The target is maspardin from Mesangiospermae.

Target sequence: MKGVFSAPGDYTHFKSQVPLHKISIGPKLWRYYDFGPKVVPPLICLPGTAGTADVYYKQIMSLSIKGYRVISVDIPHVWNHLEWIQAFEKFLDAIDVHHVKMGM

Starting binder sequence: SSNEFSPKGYTKEQIIEIYKDAGEETKKSEAAKIFDFVKFYMRDADGNKYVMSFNLKTGSYILRIKNAKTGDVTIVQQ

Predicted starting complex, target first:
Amino acid sequence: MKGVFSAPGDYTHFKSQVPLHKISIGPKLWRYYDFGPKVVPPLICLPGTAGTADVYYKQIMSLSIKGYRVISVDIPHVWNHLEWIQAFEKFLDAIDVHHVKMGM
Amino acid sequence: SSNEFSPKGYTKEQIIEIYKDAGEETKKSEAAKIFDFVKFYMRDADGNKYVMSFNLKTGSYILRIKNAKTGDVTIVQQ
């Protein structure tokens, strides 16, 4: 039933509450959501290659209510797995995803 | 505040519970109509990397755990 309905009300609510972040790292533009308490390590949702970060909008909202930090990412185009690994590590560094130090 | 939820990091058991919650929420969503799998990435309190590939059709999963100190990879399947 694709295309027979307008955006759901809960999707409209999500868009009003959760900003889309953008960051360019070299030639790659990353679009992502980062929602929930920032003091915990993030749960990072990686969609399939055709997916966009907002397909997880229900999970972003429901998991953040449970106290999780959720990052959902639009995966930029990559040619192979090695390029993916390198790009993703640069992305994590650039958004400064801090580890909570154990015992300190 | 009585609420102290700034954890030092998650334990393995906590990550497994988080993955179960996230997998179940995803199975109920429109994403499960589009994708066969979803991947989750987290680190535990010791810095070990947990990557789960969760099958949205069956509920089964493959969990890869990379030890931060040794680099060894352990694979756990449901």

Every structure and binding outcome here is a computational prediction, and none comes from an assay.

## Trial 1: Position 5

Binder Phe5, in a loop, packs against target Val39. Could Phe5Tyr cost the binder some of its predicted grip?

Result: No, the modelled grip stays about the same. Tyr5 rests on target Lys101 instead, apparently trading one contact for a comparable one. The starting design remains the parent sequence, the best so far.

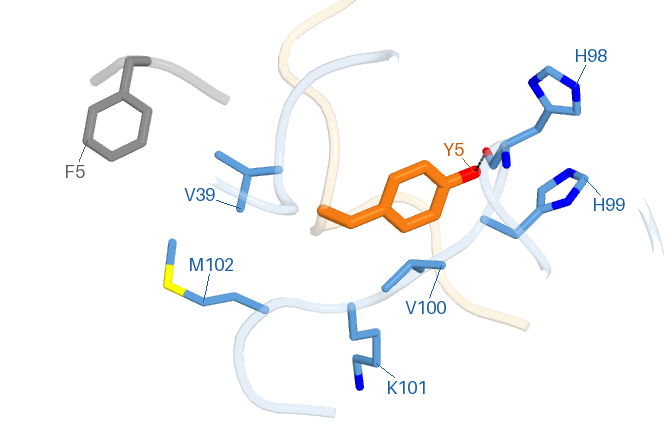
Phe5Tyr near target Val39 and Lys101, with the old side chain gray, the new one orange and target residues blue. The close-ups each come from a single predicted structure, whose polar contacts are dashed; only those that persist from model to model count as bonds in the text.

## Trial 2: Positions 40 and 42

In the binder's first strand, Phe40 lies against target Leu43 and Cys45, and Met42 against target Pro42 and Leu43. If Phe40Asn/Met42Glu were the only difference from the parent sequence, would predicted binding remain the same?

Result: No, it is predicted to decrease, and no reliable bound structure emerges. Polar side chains probably suit this nonpolar surface poorly, though their effects are not separated here. Both are dropped.

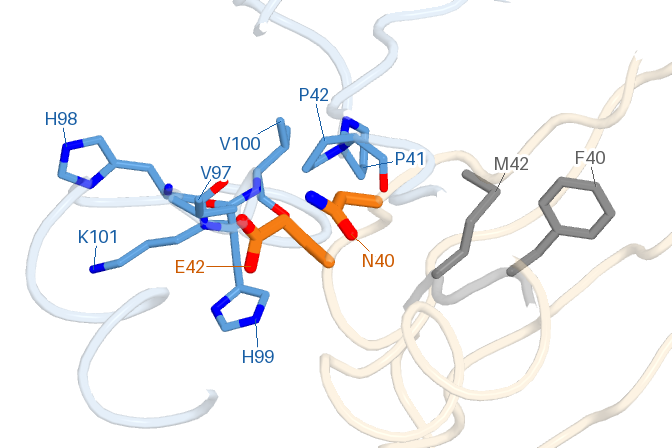
Phe40Asn/Met42Glu with target Pro41, Pro42 and Val97 to Lys101.

## Trial 3: Position 8

Binder loop residue Lys8 only grazes target Val100 and Met102. Up, down or flat: predicted binding after Lys8Ala?

Result: Down, with the binder's placement uncertain. Such light contacts do not readily explain the loss, though a longer side chain may help here. Lys8 stays.

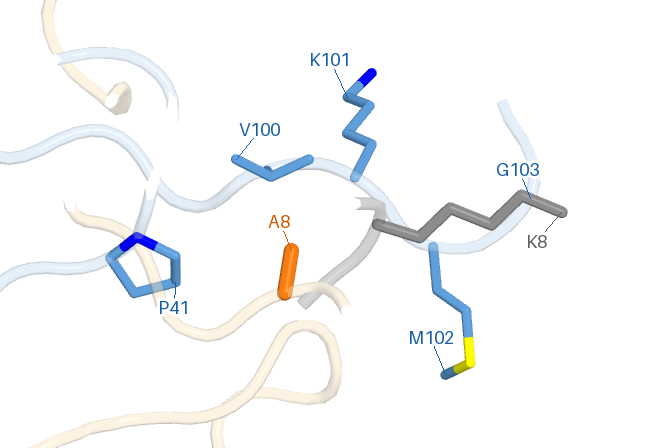
Lys8Ala near target Val100 and Met102.

## Trial 4: Positions 7, 18, 25 and 43

In the binder's first helix, Ile18 packs against target Leu43 and Tyr68, while Glu25 forms a hydrogen bond with target Ser62 and a salt bridge with target Lys66. Binder Pro7 brushes target Val39 and Val100, and binder Arg43 brushes target Pro41, Leu92 and Val97. Could Pro7Val/Ile18Trp/Glu25His/Arg43His loosen the modelled grip?

Result: Yes, the predicted grip loosens, and the complex cannot be modelled with confidence. Tryptophan may crowd position 18, and histidine lacks the negative charge that paired with target Lys66, but no single cause is isolated. None is kept.

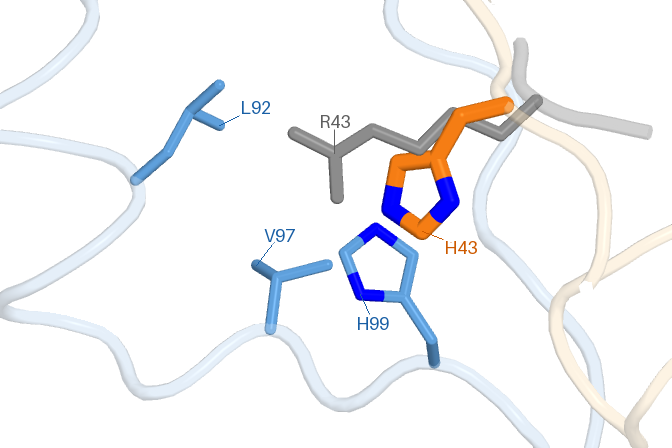
Arg43His near target Leu92, Val97 and His99.

## Trial 5: Position 41

Binder Tyr41 pairs its strand backbone with target Ile44, and its ring lies against target Ile44, Phe88 and Leu92. With Tyr41Lys as the only difference, would predicted binding remain the same?

Result: No, computed binding decreases, and no dependable pose is found. A flexible, charged side chain is probably a poor replacement for a ring on this hydrophobic patch. Tyr41 stays.

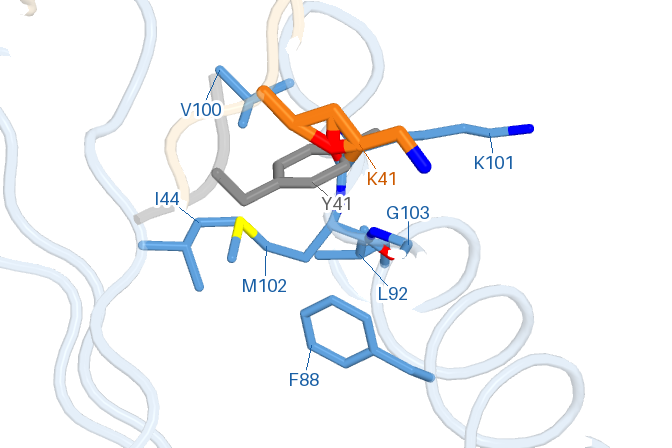
Tyr41Lys with target Ile44, Phe88 and Leu92.

## Trial 6: Positions 6 and 45

In the binder's loops, Ser6 skims target Val39 and Ala45 has no consistent partner. Is predicted binding up, down or flat after Ser6Leu/Ala45Phe?

Result: Flat. Leu6 lightly touches target Met102 and Gly103, and Phe45 settles against target Pro41 and His99. The added hydrophobic contact brings no apparent net benefit, and the parent sequence is unchanged.

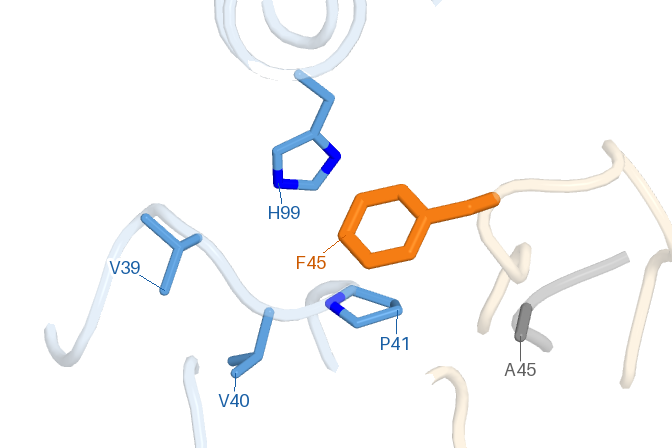
Ala45Phe near target Pro41 and His99.

## Trial 7: Position 40

Binder Phe40 covers target Leu43 and Cys45. Could Phe40Asn alone cost the binder some predicted grip?

Result: Yes, the modelled grip loosens, leaving the pose in doubt. This substitution is thus unfavorable even without Met42Glu, probably because a small amide cannot cover the nonpolar surface as a phenyl ring does. Phe40 stays.

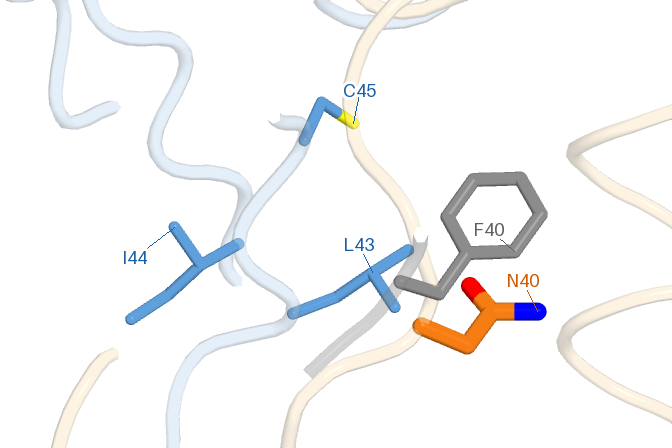
Phe40Asn with target Leu43, Ile44 and Cys45.

## Trial 8: Positions 29 and 41

Binder loop residue Ser29 hydrogen-bonds to target Gln59, and binder Tyr41 sits on target Ile44, Phe88 and Leu92. If Ser29Leu/Tyr41Trp were the only difference, would predicted binding hold steady?

Result: No, it is expected to decrease, and the bound arrangement is unclear. Leucine's side chain cannot make serine's hydrogen bond, and tryptophan may be too bulky for the patch. Either could be responsible, and both are discarded.

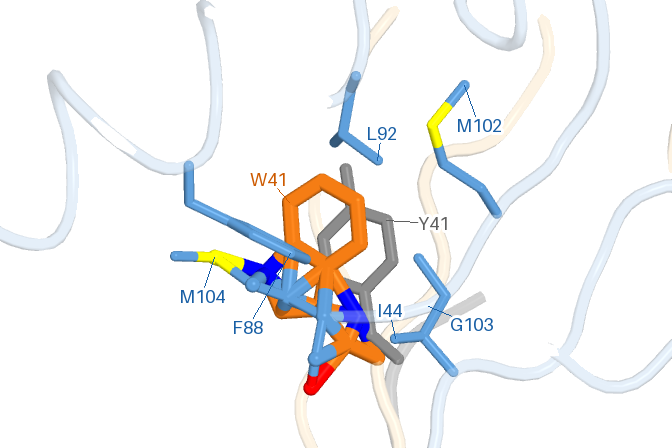
Tyr41Trp with target Ile44, Phe88 and Leu92.

## Trial 9: Positions 8 and 38

Binder Lys8 makes glancing contact with target Val100 and Met102, and binder loop residue Val38 leans on target Tyr56. Up, down or flat: modelled binding after Lys8Tyr/Val38Pro?

Result: Up. Tyr8 packs against target Val100 and Met102, while Pro38 keeps the contact with target Tyr56. Binder Asp21, Glu25 and Phe40 gain packing against target Tyr68, Ser62 and Tyr56 respectively, and binder Thr26 stops packing on target Gln59.

The tyrosine ring may cover more nonpolar surface, and proline may stiffen the approach to the strand, but neither is tested alone. Both enter the parent sequence.

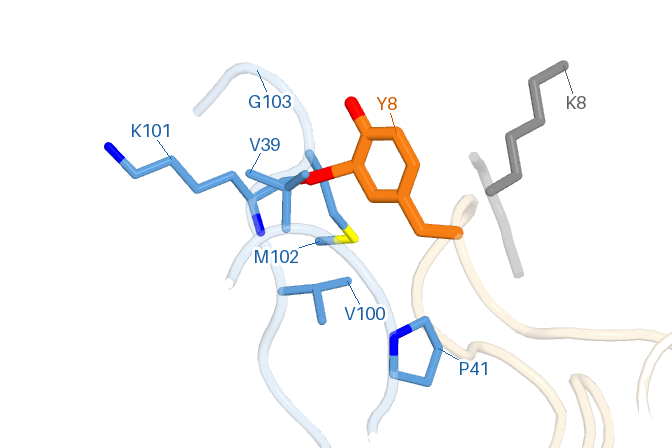
Lys8Tyr near target Val100 and Met102.

## Trial 10: Position 36

Binder Asp36, in a loop, just reaches target Gly48 and Thr49. Could Asp36Ser weaken the predicted grip?

Result: No, the computed grip is much as before. Ser36 has no lasting contact with the target, suggesting that aspartate's light touch contributes little. The substitution is not adopted.

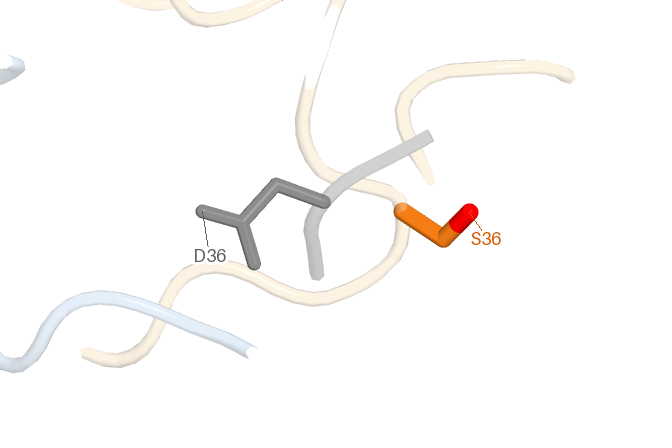
Asp36Ser, with no target residue close enough to be drawn.

## Trial 11: Position 7

In the current parent sequence, loop residue Pro7 has no steady partner on the target. If Pro7Glu were the only difference, would predicted binding remain the same?

Result: No, it is predicted to increase. Glu7 grazes target Lys101. Attraction between opposite charges or a more flexible loop may help, although so faint a contact leaves the reason uncertain. Glu7 is carried forward.

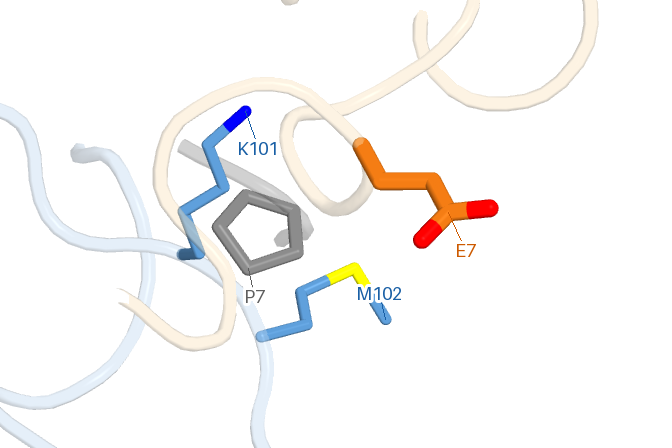
Pro7Glu near target Lys101 and Met102.

## Trial 12: Position 41

Binder Tyr41 pairs its backbone with target Ile44 and packs on target Ile44, Phe88 and Leu92. Up, down or flat: predicted binding after Tyr41Leu?

Result: Sharply down, with no trustworthy model of the complex. Hydrophobicity alone seems insufficient. Together with the lysine and tryptophan variants, this suggests that the patch favors a flat ring of tyrosine's size. Tyr41 stays.

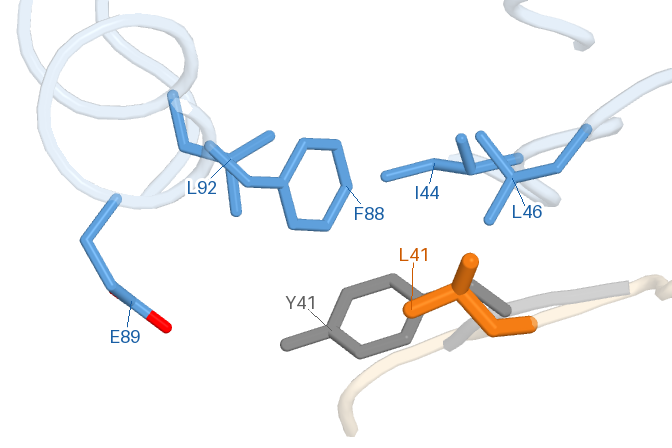
Tyr41Leu with target Ile44, Phe88 and Leu92.

## Trial 13: Position 19

Tyr19, in the binder's first helix, presses against target Leu43. Could Tyr19Met cost some of the modelled grip?

Result: No, the predicted grip tightens greatly. Met19 only brushes target Leu43, and the binder shifts. Binder Thr26 regains packing on target Gln59, while binder Glu25 loses packing on target Ser62 and binder Lys39 loses a backbone hydrogen bond to target Tyr56.

These contacts do not explain so large a gain, though a slimmer, flexible side chain may let the helix settle better. Met19 joins the parent sequence.

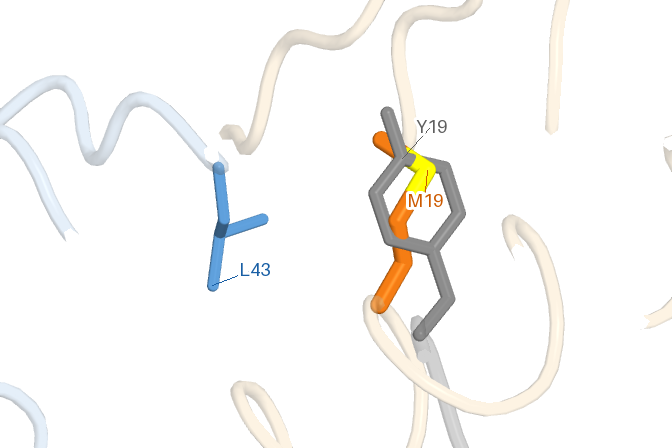
Tyr19Met beside target Leu43.

## Trial 14: Position 36

Binder Asp36 now has no regular contact with the target. If Asp36Ser were the only difference from this parent sequence, would predicted binding remain the same?

Result: Yes, it is predicted to stay about the same. Ser36 also finds no partner. Binder Ser29 gains a hydrogen bond to target Gln59, while binder Arg43 loses its hydrogen bond and packing with target His98, changes that may offset each other. The parent sequence stands.

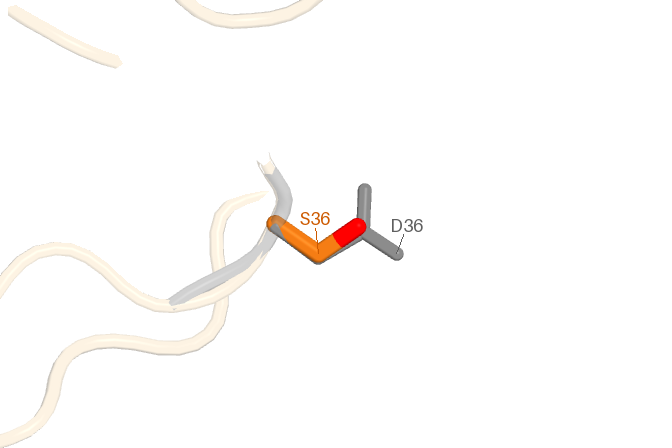
Asp36Ser, with no target residue near enough to show.

## Trial 15: Positions 10 and 28

Binder loop residue Tyr10 rests on target Pro41, while Lys28, in the first helix, makes no steady contact. Up, down or flat: computed binding after Tyr10Gln/Lys28His?

Result: Far down, and the binder cannot be placed reliably. Aromatic rings often stack well on proline, so losing Tyr10 is the likelier cause, but Lys28His cannot be excluded. Neither is kept.

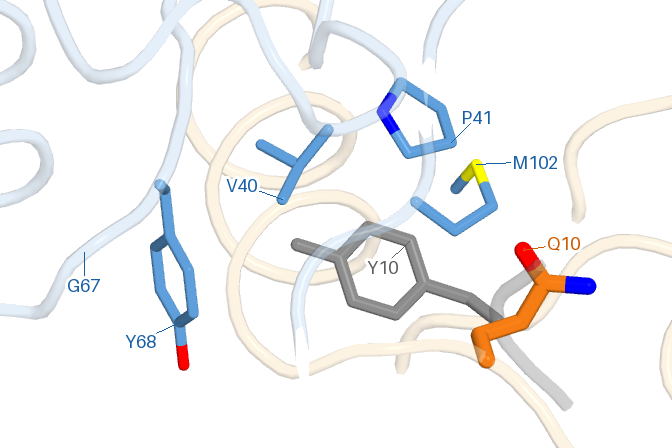
Tyr10Gln near target Val40 and Pro41.

## Trial 16: Positions 27, 36, 39 and 67

Binder Lys39, in the first strand, pairs its backbone with target Leu46 and packs against it. Binder Lys27 (first helix), Asp36 (loop) and Asn67 (third strand) have no steady contacts. Could Lys27Arg/Asp36Ser/Lys39Asp/Asn67Asp loosen the predicted grip?

Result: No, the modelled grip tightens as the binder shifts. Asp39 keeps both contacts with target Leu46, Ser36 hydrogen-bonds to target Tyr56, and Arg27 and Asp67 remain without partners. Binder Tyr10 and Met19 gain packing on target Val40 and Leu43 respectively, and binder Ser29 bonds to target Gln59. The binder loses the salt bridge from Asp21 to target Lys66, along with the packing of Thr26 on target Gln59 and Phe40 on target Tyr56.

Asp36Ser alone made little difference twice, so the gain probably depends on the other substitutions or on the combination. All four enter the parent sequence.

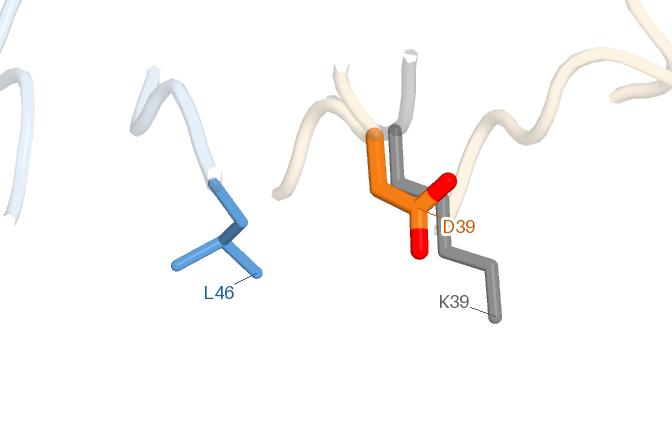
Lys39Asp beside target Leu46.

## Trial 17: Position 39

Binder Asp39 holds target Leu46 through backbone pairing and packing. With Asp39His as the only difference, would predicted binding remain the same?

Result: No, computed binding decreases. His39 keeps both contacts, but the pose moves. Binder Asp21 regains its salt bridge to target Lys66 and binder Phe40 its packing on target Tyr56, while binder Pro38 leaves target Cys45. Aspartate's size or charge may favor a better seating, though the contacts give no clear explanation. Asp39 stays.

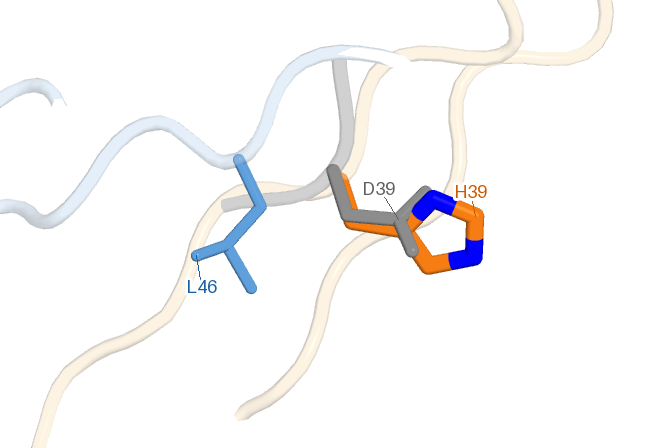
Asp39His beside target Leu46.

## Trial 18: Positions 18, 30, 38 and 43

Binder Ile18 packs on target Leu43 and Tyr68, Pro38 on target Cys45 and Tyr56, and Arg43 on target His98. Glu30, in the binder's second helix, forms a salt bridge with target Lys58. Up, down or flat: predicted binding after Ile18Val/Glu30Tyr/Pro38Lys/Arg43Asn?

Result: Steeply down, with a shifted pose. Val18 keeps both partners, but Tyr30 has none, Lys38 retains only target Tyr56, and Asn43 merely skims target Pro41, Val97 and His98. Binder Met19 also stops packing on target Leu43. The lost charge pair and reduced packing plausibly add up, though their shares are unknown. All four are dropped.

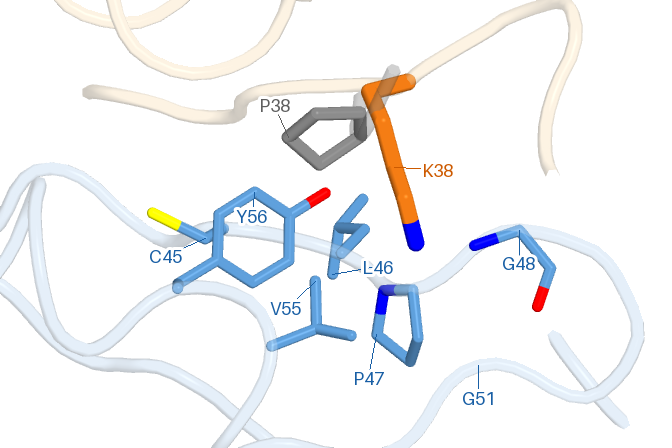
Pro38Lys near target Cys45 and Tyr56.

## What the predictions favor

The best design comes from trial 16 and carries Pro7Glu/Lys8Tyr/Tyr19Met/Lys27Arg/Asp36Ser/Val38Pro/Lys39Asp/Asn67Asp. It is predicted to bind far better than the starting design, with a confidently modelled interface.

Final binder sequence: SSNEFSEYGYTKEQIIEIMKDAGEETRKSEAAKIFSFPDFYMRDADGNKYVMSFNLKTGSYILRIKDAKTGDVTIVQQ

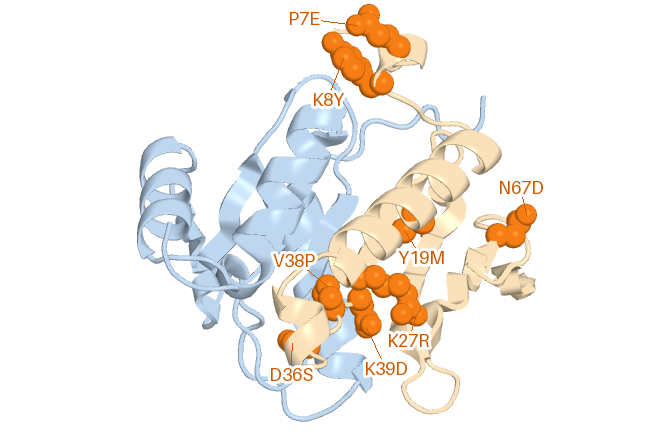
The whole final complex, with the target pale blue, the binder pale orange and side chains that differ from the start as orange spheres.

The predictions favor a binder strand whose residues 39 and 41 pair with the backbone of target Leu46 and Ile44. Along it, they favor Phe40 over target Leu43 and Cys45, Tyr41 over target Ile44, Phe88 and Leu92, and aspartate rather than histidine at 39. Binder Met42, Ile18 and Tyr10 extend the nonpolar cover across target Val40 to Leu43 and Tyr68. Flexible methionine at 19 and glutamate at 7 each improve predicted binding alone, while Tyr8 and Pro38 are supported only as a pair.

Around this core, the best model places polar partners: binder Asp21 with target Tyr68, Glu25 with target Ser62 and Lys66, Ser29 with target Gln59, Glu30 with target Lys58, Ser36 with target Tyr56, and Lys49 with target Glu89. Their individual contributions remain unresolved.

The predictions argue against a small polar residue at binder position 40, lysine or leucine at 41, and alanine at 8. Combinations that remove Tyr10, Glu25, Ser29 or Glu30 also fare worse, so these are best preserved until tested singly.